Side-chain substitutions in a minibinder against a GCN5-related N-acetyltransferase

The starting design was a helical minibinder of 65 residues, modelled with its second and third helices against strands and loops of a GCN5-related N-acetyltransferase from Eubacteriales. All structures and outcomes here were computed, and none was confirmed by experiment.

Target sequence: MLQFKWAKSSDSERICQIIRVSFQKQAEELGITPEKYPNFVAFETAERVQSRMNQGDKAIMLFLKDKPIGTISYSVDKESWKGTIKRLAVIPEYRGNGYGQLLTNYAEGALKEHPVTCIELSIVAQFKGLKEYYQSLGYAVRESKRFATLPFEVLFMEKKIKGEMSGNTKFL

Starting design: DLIEIIREAFFTGPRREVKRILEEIKRRTSDPAFLDFLEFLLFLLFFGQGFDIDDLIDRYRRRRR

Modelled complex:
């Protein structure tokens, strides 16, 4: 029995643990450590999860029965009406069951309740499987960028939303 | 001091206000290393690294030495 739940402040530690275990392999493949890159997603903390929620992020948890097995977060920029998806994580033992897609679909559905014009995300560019995964969901590469502070290239992807219908935005 | 303006923005403002301040500073500088730092902060602001602004400022200053 799968259940989606909106996260509360009391869920910050559970979300942190899901994120840490889910991104551990990425950190290993990149050869990075918390001493050098403490802000990388694999080195998440409950305090950072709480901080993002305080800044307006929404977090969604996926439970299988009573066990939290995945999470995703999103935000809306109400000046540009761009949605952002971030922190998609599924505990490794539950991967390969489509739960990542379910989480992404849920977050997209929530974003589409806003007058968003596109949904954006970013990934580590060298993980081509992630690129292909998001392309299969309708995301297209927009840009790649290398920041001086990161040992990897970031790939920005976006999915345009047809909510730009003119003349019918008075509910927006 | 632009760094202090950035630090205060992260302590006081919602994401929207921090974005506005960063983009204004970005428009007024031509220093490539500082532009890279500003774009990195904008990336983190929206794409989701929880971060300590003092740590990031310290890292930026060490790279400038």
């Amino acid at each position: 029995m799968l259940q989606f739940k909106w996260a509360k402040s009391s869920d910050s530690e559970r979300i942190c643990q899901i994120i840490r275990v889910s991104f551990q392999k990425q950190a290993e493949e990149l050869g990075i450590t918390p001493e050098k890159y403490p802000n990388f997603v694999a080195f998440e903390t409950a305090e950072r999860v709480q901080s993002r929620m305080n800044q307006g992020d929404k977090a969604i948890m996926l439970f299988l029965k009573d066990k939290p097995i995945g999470t995703i977060s999103y935000s809306v920029d109400k000046e540009s009406w761009k949605g952002t998806i971030k922190r998609l994580a599924v505990i490794p033992e539950y991967r390969g069951n489509g739960y990542g897609q379910l989480l992404t679909n849920y977050a997209e559905g929530a974003l589409k309740e806003h007058p968003v014009t596109c949904i954006e995300l970013s990934i580590v560019a060298q993980f081509k499987g992630l690129k292909e995964y998001y392309q299969s969901l309708g995301y297209a590469v927009r840009e790649s960028k290398r920041f001086a502070t990161l040992p990897f290239e970031v790939l920005f992807m976006e999915k345009k939303i047809k909510g730009e219908m003119s003349g019918n935005t008075k509910f927006l | 001091d632009l760094i202090e303006i950035i630090r205060e923005a992260f302590f006081t403002g919602p994401r929207r206000e921090v974005k506005r301040i960063l983009e204004e500073i970005k428009r007024r500088t031509s220093d490539p290393a500082f532009l890279d730092f500003l774009e990195f902060l904008l990336f983190l602001l929206f794409f989701g690294q929880g971060f300590d602004i003092d740590d990031l400022i310290d890292r930026y200053r060490r790279r400038r030495r």

On the binder's second helix, Arg15, Arg16 and Lys19 formed salt bridges with the target's Asp57, Glu79 and Asp77, respectively. On the third, Phe40, Phe43 and Phe47 covered a largely hydrophobic surface that included target Phe147, Leu150, Val154 and Phe156. The binder loop that followed lay against target Arg87.

The first variant carried F51K, and the modelled interface deteriorated. Binder Phe51, in that loop, had only grazed target Asn39, yet with lysine the binder could not be placed reliably. So faint a contact did not explain the loss.

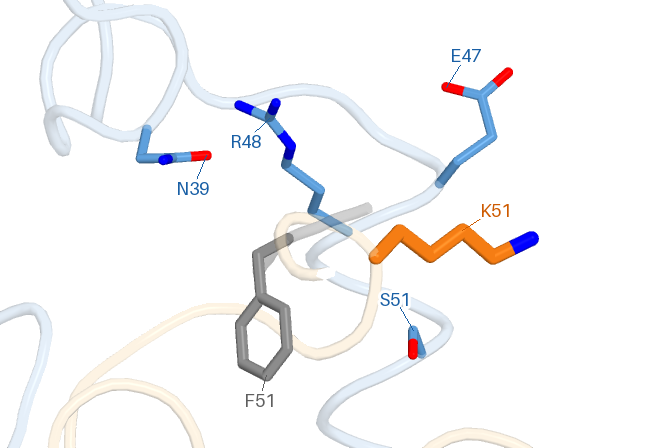
F51K near target Asn39, Glu47, Arg48 and Ser51, with the old side chain gray, the new one orange and target residues blue. Each close-up shows one of several predicted models, with close polar atoms joined by dashes; the discussion ignores those that don't recur across predictions.

Combining D36N, F46T and G50D gave a predicted loss. In the parent, the best design so far, Asp36 had hydrogen-bonded to the backbone of target Ala148, Phe46 had rested on target Asp77, and Gly50 had lain near target Arg48. The variant's position was uncertain, and no single substitution could be blamed.

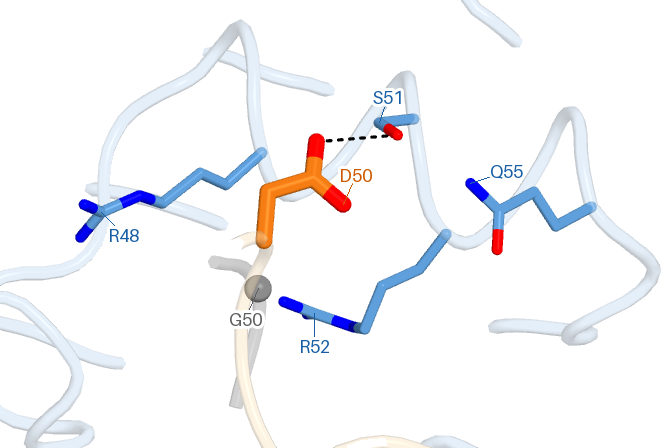
G50D with target Arg48, Ser51, Arg52 and Gln55.

E39K, on the third helix, was expected to hurt. Binder Glu39 had formed a salt bridge with target Lys145, and the variant had no dependable placement. Reversing the charge probably turned an attraction into a repulsion.

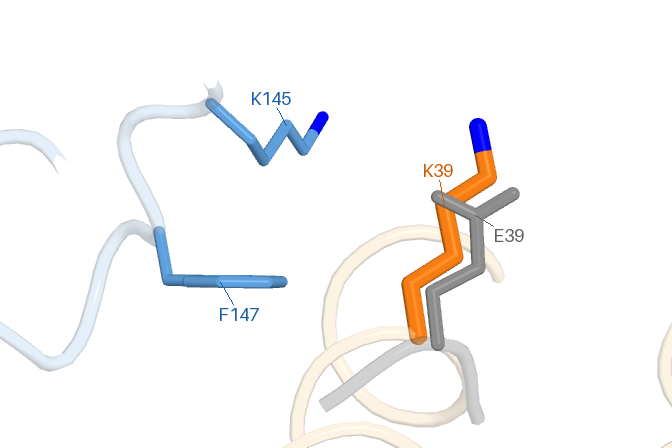
E39K with target Lys145 and Phe147.

With E23R and F46T, the modelled interface improved greatly. Binder Glu23 had made no lasting contact, whereas Arg23 formed a salt bridge with target Asp77. Binder Thr46 kept the backbone hydrogen bond to target Lys86 but leaned on target Thr84, where phenylalanine had leaned on Asp77. Binder Arg20 also paired with target Glu79. Removing a ring from beside a carboxylate while supplying a positive partner plausibly suited this acidic patch, although the two effects were not separated. This variant became the parent.

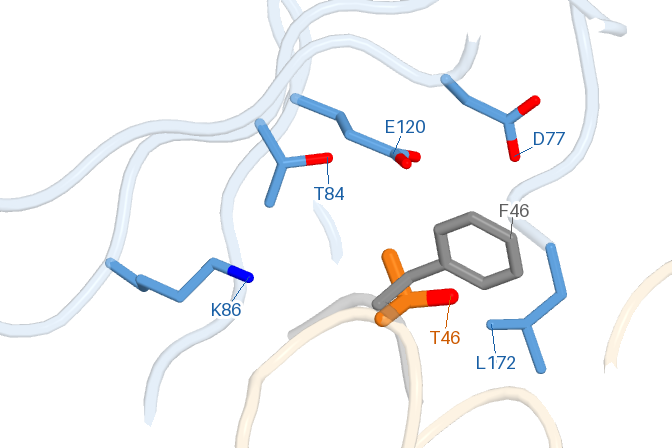
F46T with target Asp77, Thr84, Lys86 and Glu120.

E39N, F47M and G50Q together brought a large predicted loss. Binder Asn39 lost the salt bridge to target Lys145, and Met47 no longer reached target Glu120 or Phe156, although Gln50 gained contact with target Arg48. Either the missing charge or the missing ring could have been costly, and an effect of the loop substitution could not be excluded.

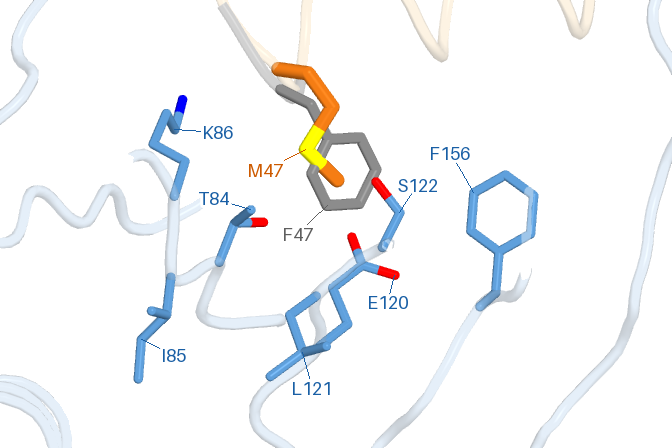
F47M with target Thr84, Glu120, Leu121, Ser122 and Phe156.

The variant with R23E and G50D was expected to be a much weaker binder. It could not be positioned with any certainty. Binder Arg23 had paired with target Asp77, which glutamate would probably repel, while the backbone of binder Gly50 had bonded to target Asn39. Both substitutions may have contributed.

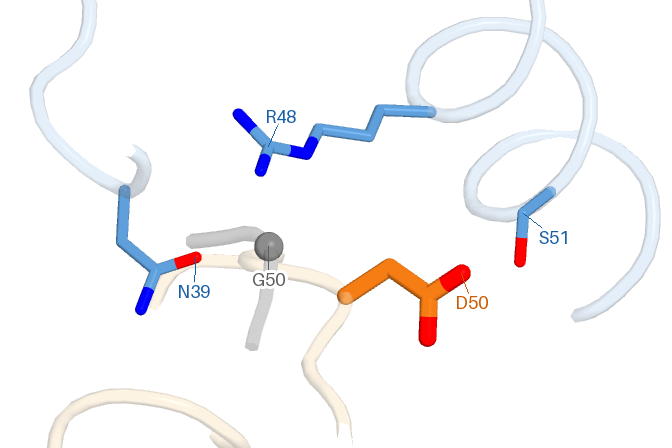
G50D with target Asn39, Arg48 and Ser51.

P14G and R15S, at the start of the second helix, were predicted to destabilize the complex severely. Binder Arg15 had hydrogen-bonded to target Gln55 and paired with target Asp57, whereas the short serine merely brushed Gln55. Binder Pro14 had made little contact, but glycine might also have loosened the backbone leading into the helix.

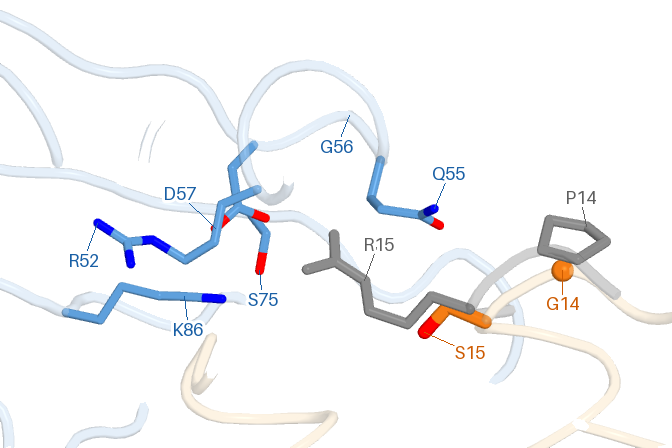
R15S and P14G with target Gln55, Asp57, Ser75 and Lys86.

R16Q alone produced a predicted gain. In the parent, Arg16 had only skimmed target Lys78. Glutamine settled against target Asp77 and Lys78, hydrogen-bonding to the former and to the backbone of the latter. The shorter, neutral amide apparently fitted well enough to outweigh the lost salt bridge between binder Arg20 and target Glu79. The substitution was carried forward.

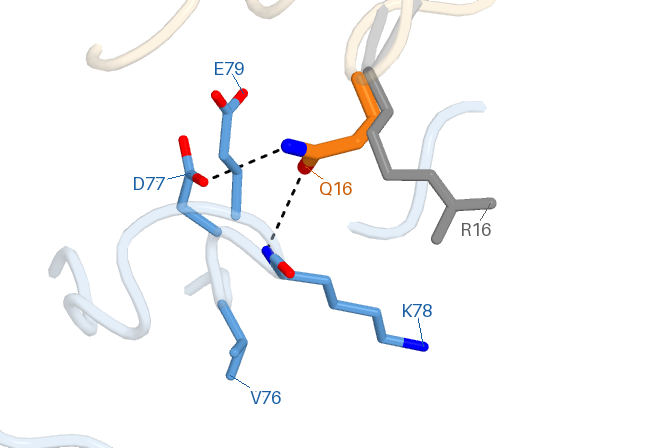
R16Q with target Val76, Asp77, Lys78 and Glu79.

Adding D36N, F43Y and D52N improved the modelled interface, and all three entered the parent. Binder Asn36 hydrogen-bonded to the backbone of target Arg146, replacing aspartate's links to target Lys145 and Ala148. Binder Tyr43 kept the ring's hydrophobic contacts and added target Leu150. Binder residue 52 had no persistent contact in either form, but nearby Gln49 gained a hydrogen bond to the backbone of target Asn39. This variant alone could not show which substitution mattered.

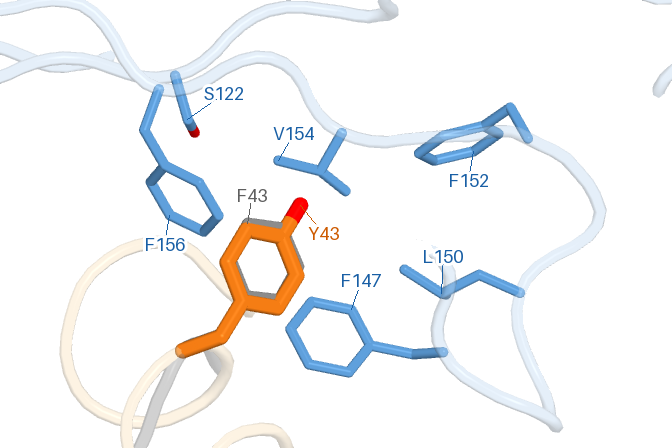
F43Y with target Phe147, Leu150, Val154 and Phe156.

R27S with R63A left the modelled interface about as good as before, and neither was kept. Binder residue 27 did not engage the target, while Ala63, on the fourth helix, gave up arginine's contact with target Ala148. That peripheral contact seemed dispensable.

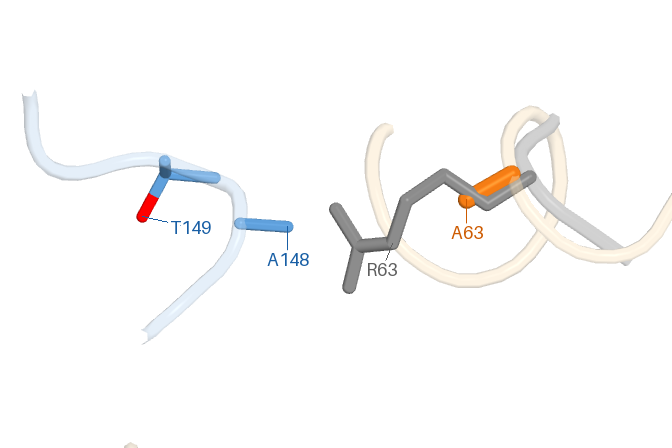
R63A with target Ala148 and Thr149.

The reversion Y43F made no appreciable predicted difference. Binder Phe43 lost target Leu150 but still met Phe147, Val154 and Phe156. The hydroxyl therefore appeared unnecessary, suggesting that the earlier gain owed more to D36N, D52N or both. The parent retained tyrosine.

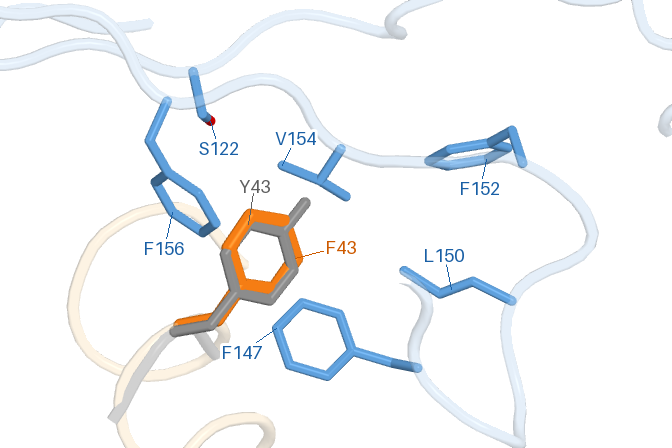
Y43F with target Phe147, Leu150, Val154 and Phe156.

A variant bearing G13L, G50D and L56V was expected to be a weaker binder. Binder residues 13 and 56 made no regular contact before or after. Binder Asp50 engaged target Asn39 and Arg48, but its neighbour Gln49 lost contact with Arg48 and its hydrogen bonds to the backbones of target Asn39 and Phe40. The loop may have traded better contacts for poorer ones.

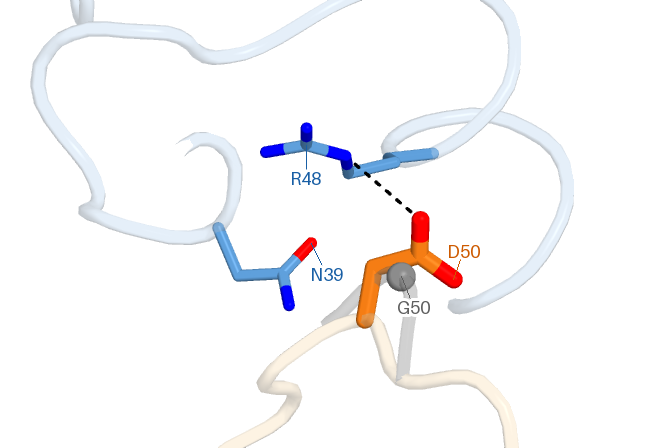
G50D with target Asn39 and Arg48.

When G50D was joined by R64K and R65Q, the modelled interface deteriorated. The binder's two terminal residues stayed out of the interface, while its Asp50 hydrogen-bonded to target Arg48 and Ser51. Binder Gln49 again lost its bonds to target Asn39 and Phe40, suggesting that a flexible glycine next door helped it reach them.

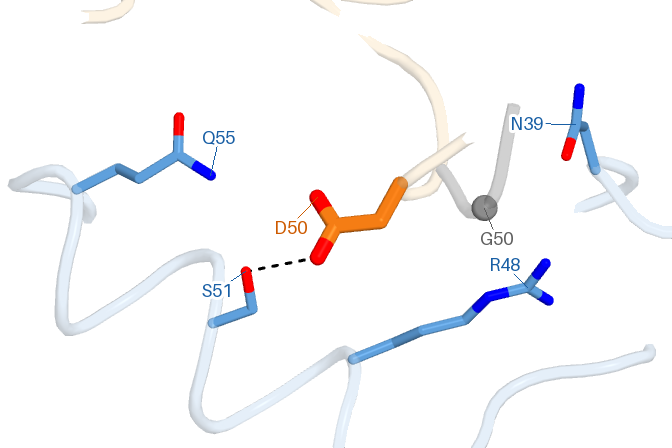
G50D with target Asn39, Arg48, Ser51 and Gln55.

Q16R, T46Y and G50Q were expected to hurt considerably. Binder Arg16 formed a salt bridge with target Glu79 but surrendered glutamine's hydrogen bonds to target Asp77 and Lys78. Binder Tyr46 left target Thr84 and put a ring back against Asp77, this time with a hydrogen bond. Beside Gln50, binder Gln49 lost its bond to target Phe40. The new polar contacts apparently did not repay these losses, though the cost could not be assigned to one site.

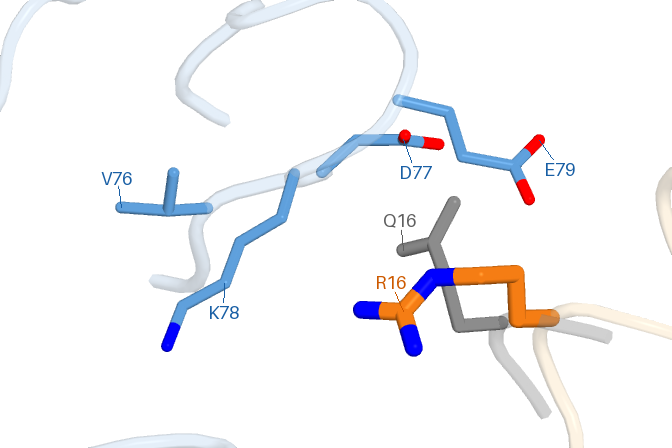
Q16R with target Val76, Asp77, Lys78 and Glu79.

The single substitution F47L was predicted to destabilize the complex. Binder Phe47 had nestled among target Thr84, Glu120, Leu121, Ser122 and Phe156, whereas leucine retained only the backbone hydrogen bond to target Arg87. Binder Gln49 also lost contacts. Hydrophobicity alone seemed insufficient at a site that accommodated a broad, flat ring.

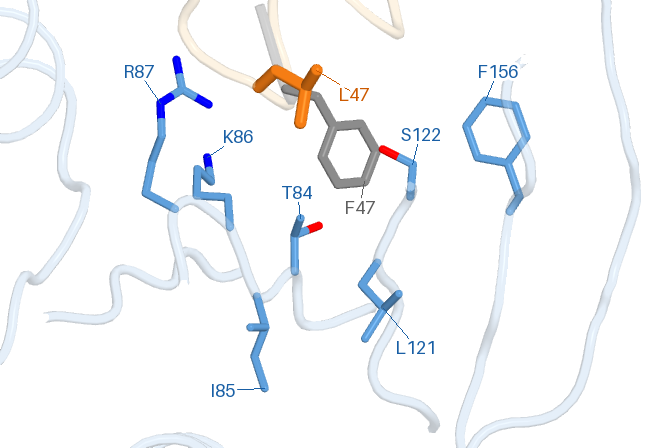
F47L with target Thr84, Arg87, Leu121, Ser122 and Phe156.

I25V was predicted to be neutral and was not adopted. Neither side chain at this position on the binder's second helix engaged the target, so trimming one carbon presumably mattered little.

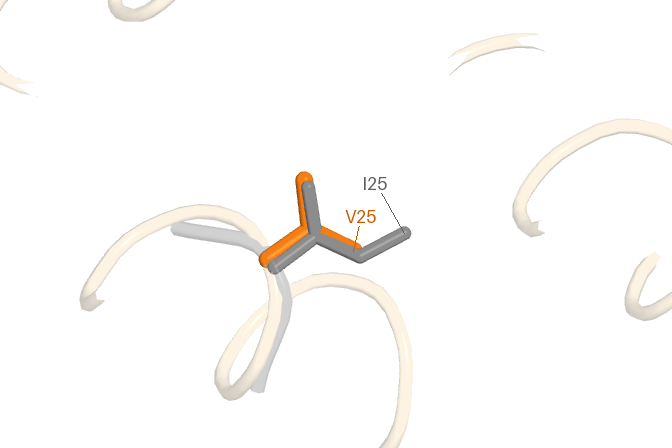
I25V, with no target residue close enough to be drawn.

With Q16E, G50D and R65Q, the modelled interface deteriorated sharply. Binder Glu16 lost glutamine's hydrogen bonds and placed a negative charge beside target Asp77. Binder Asp50 made only glancing contacts, residue 65 made none that lasted, and Gln49 lost its hydrogen bond to target Arg52. Repulsion probably explained why this variant fared worse than the earlier one that also carried G50D and R65Q.

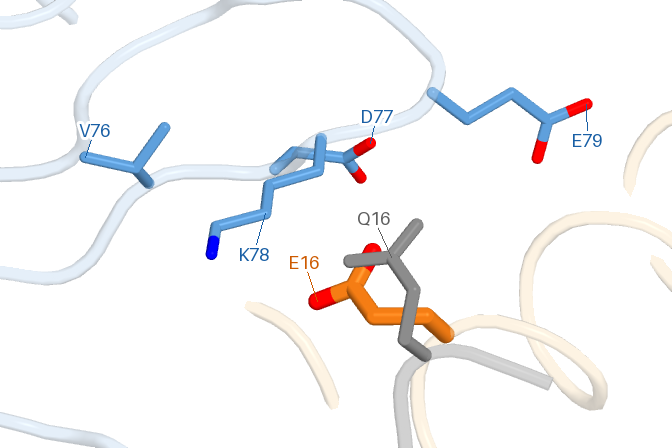
Q16E with target Val76, Asp77, Lys78 and Glu79.

On its own, L56V gave neither a predicted gain nor a loss, and the parent stood. Binder residue 56, on the fourth helix, remained outside the interface, although binder Arg59 came to rest on target Thr149. This pointed to G13L or G50D as the source of the loss when those three were combined.

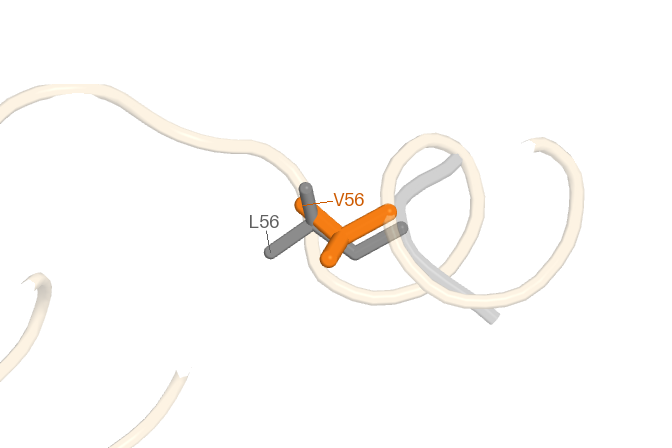
L56V, with no target residue close enough to be drawn.

The best design overall carried R16Q, E23R, D36N, F43Y, F46T and D52N. Its interface was modelled with confidence, and it was expected to be a much stronger binder than the starting design.

Final design: DLIEIIREAFFTGPRQEVKRILREIKRRTSDPAFLNFLEFLLYLLTFGQGFNIDDLIDRYRRRRR

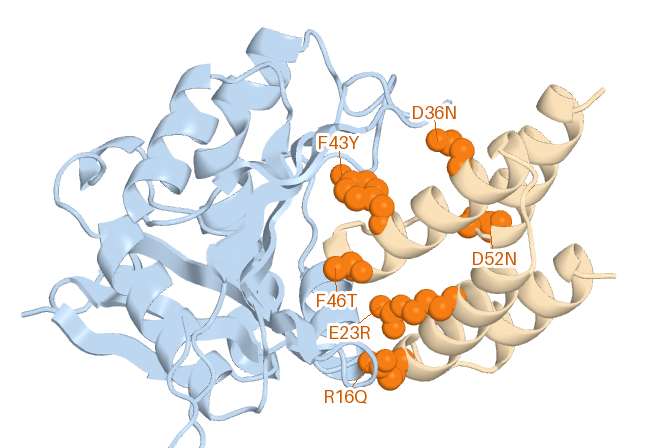
The final complex, with the target pale blue, the binder pale orange and side chains that differ from the start as orange spheres.

The predictions favoured a binder that met the target's acidic residues with positive charges and hydrogen-bond donors: Arg15 facing target Asp57, and Lys19, Arg23 and a neutral Gln16 around target Asp77 to Glu79. On the third helix they favoured aromatic rings at positions 40, 43 and 47 over the target's hydrophobic surface, with either phenylalanine or tyrosine at 43 and phenylalanine at 47. Binder Glu39 complemented target Lys145, and a compact Thr46 sat against target Thr84, although threonine was never tested alone. In the following loop, the preferred arrangement was a hydrogen-bonding Gln49 beside Gly50.

The same predictions argued against acidic side chains at binder positions 16 and 23, lysine at 39 or 51, shortening Arg15 together with replacing Pro14, and removing the ring at 47. Every variant that replaced Gly50 also fared worse, though always in company with other substitutions. The changes tried at binder positions 25, 27, 56 and 63 appeared to be tolerated but offered no predicted gain.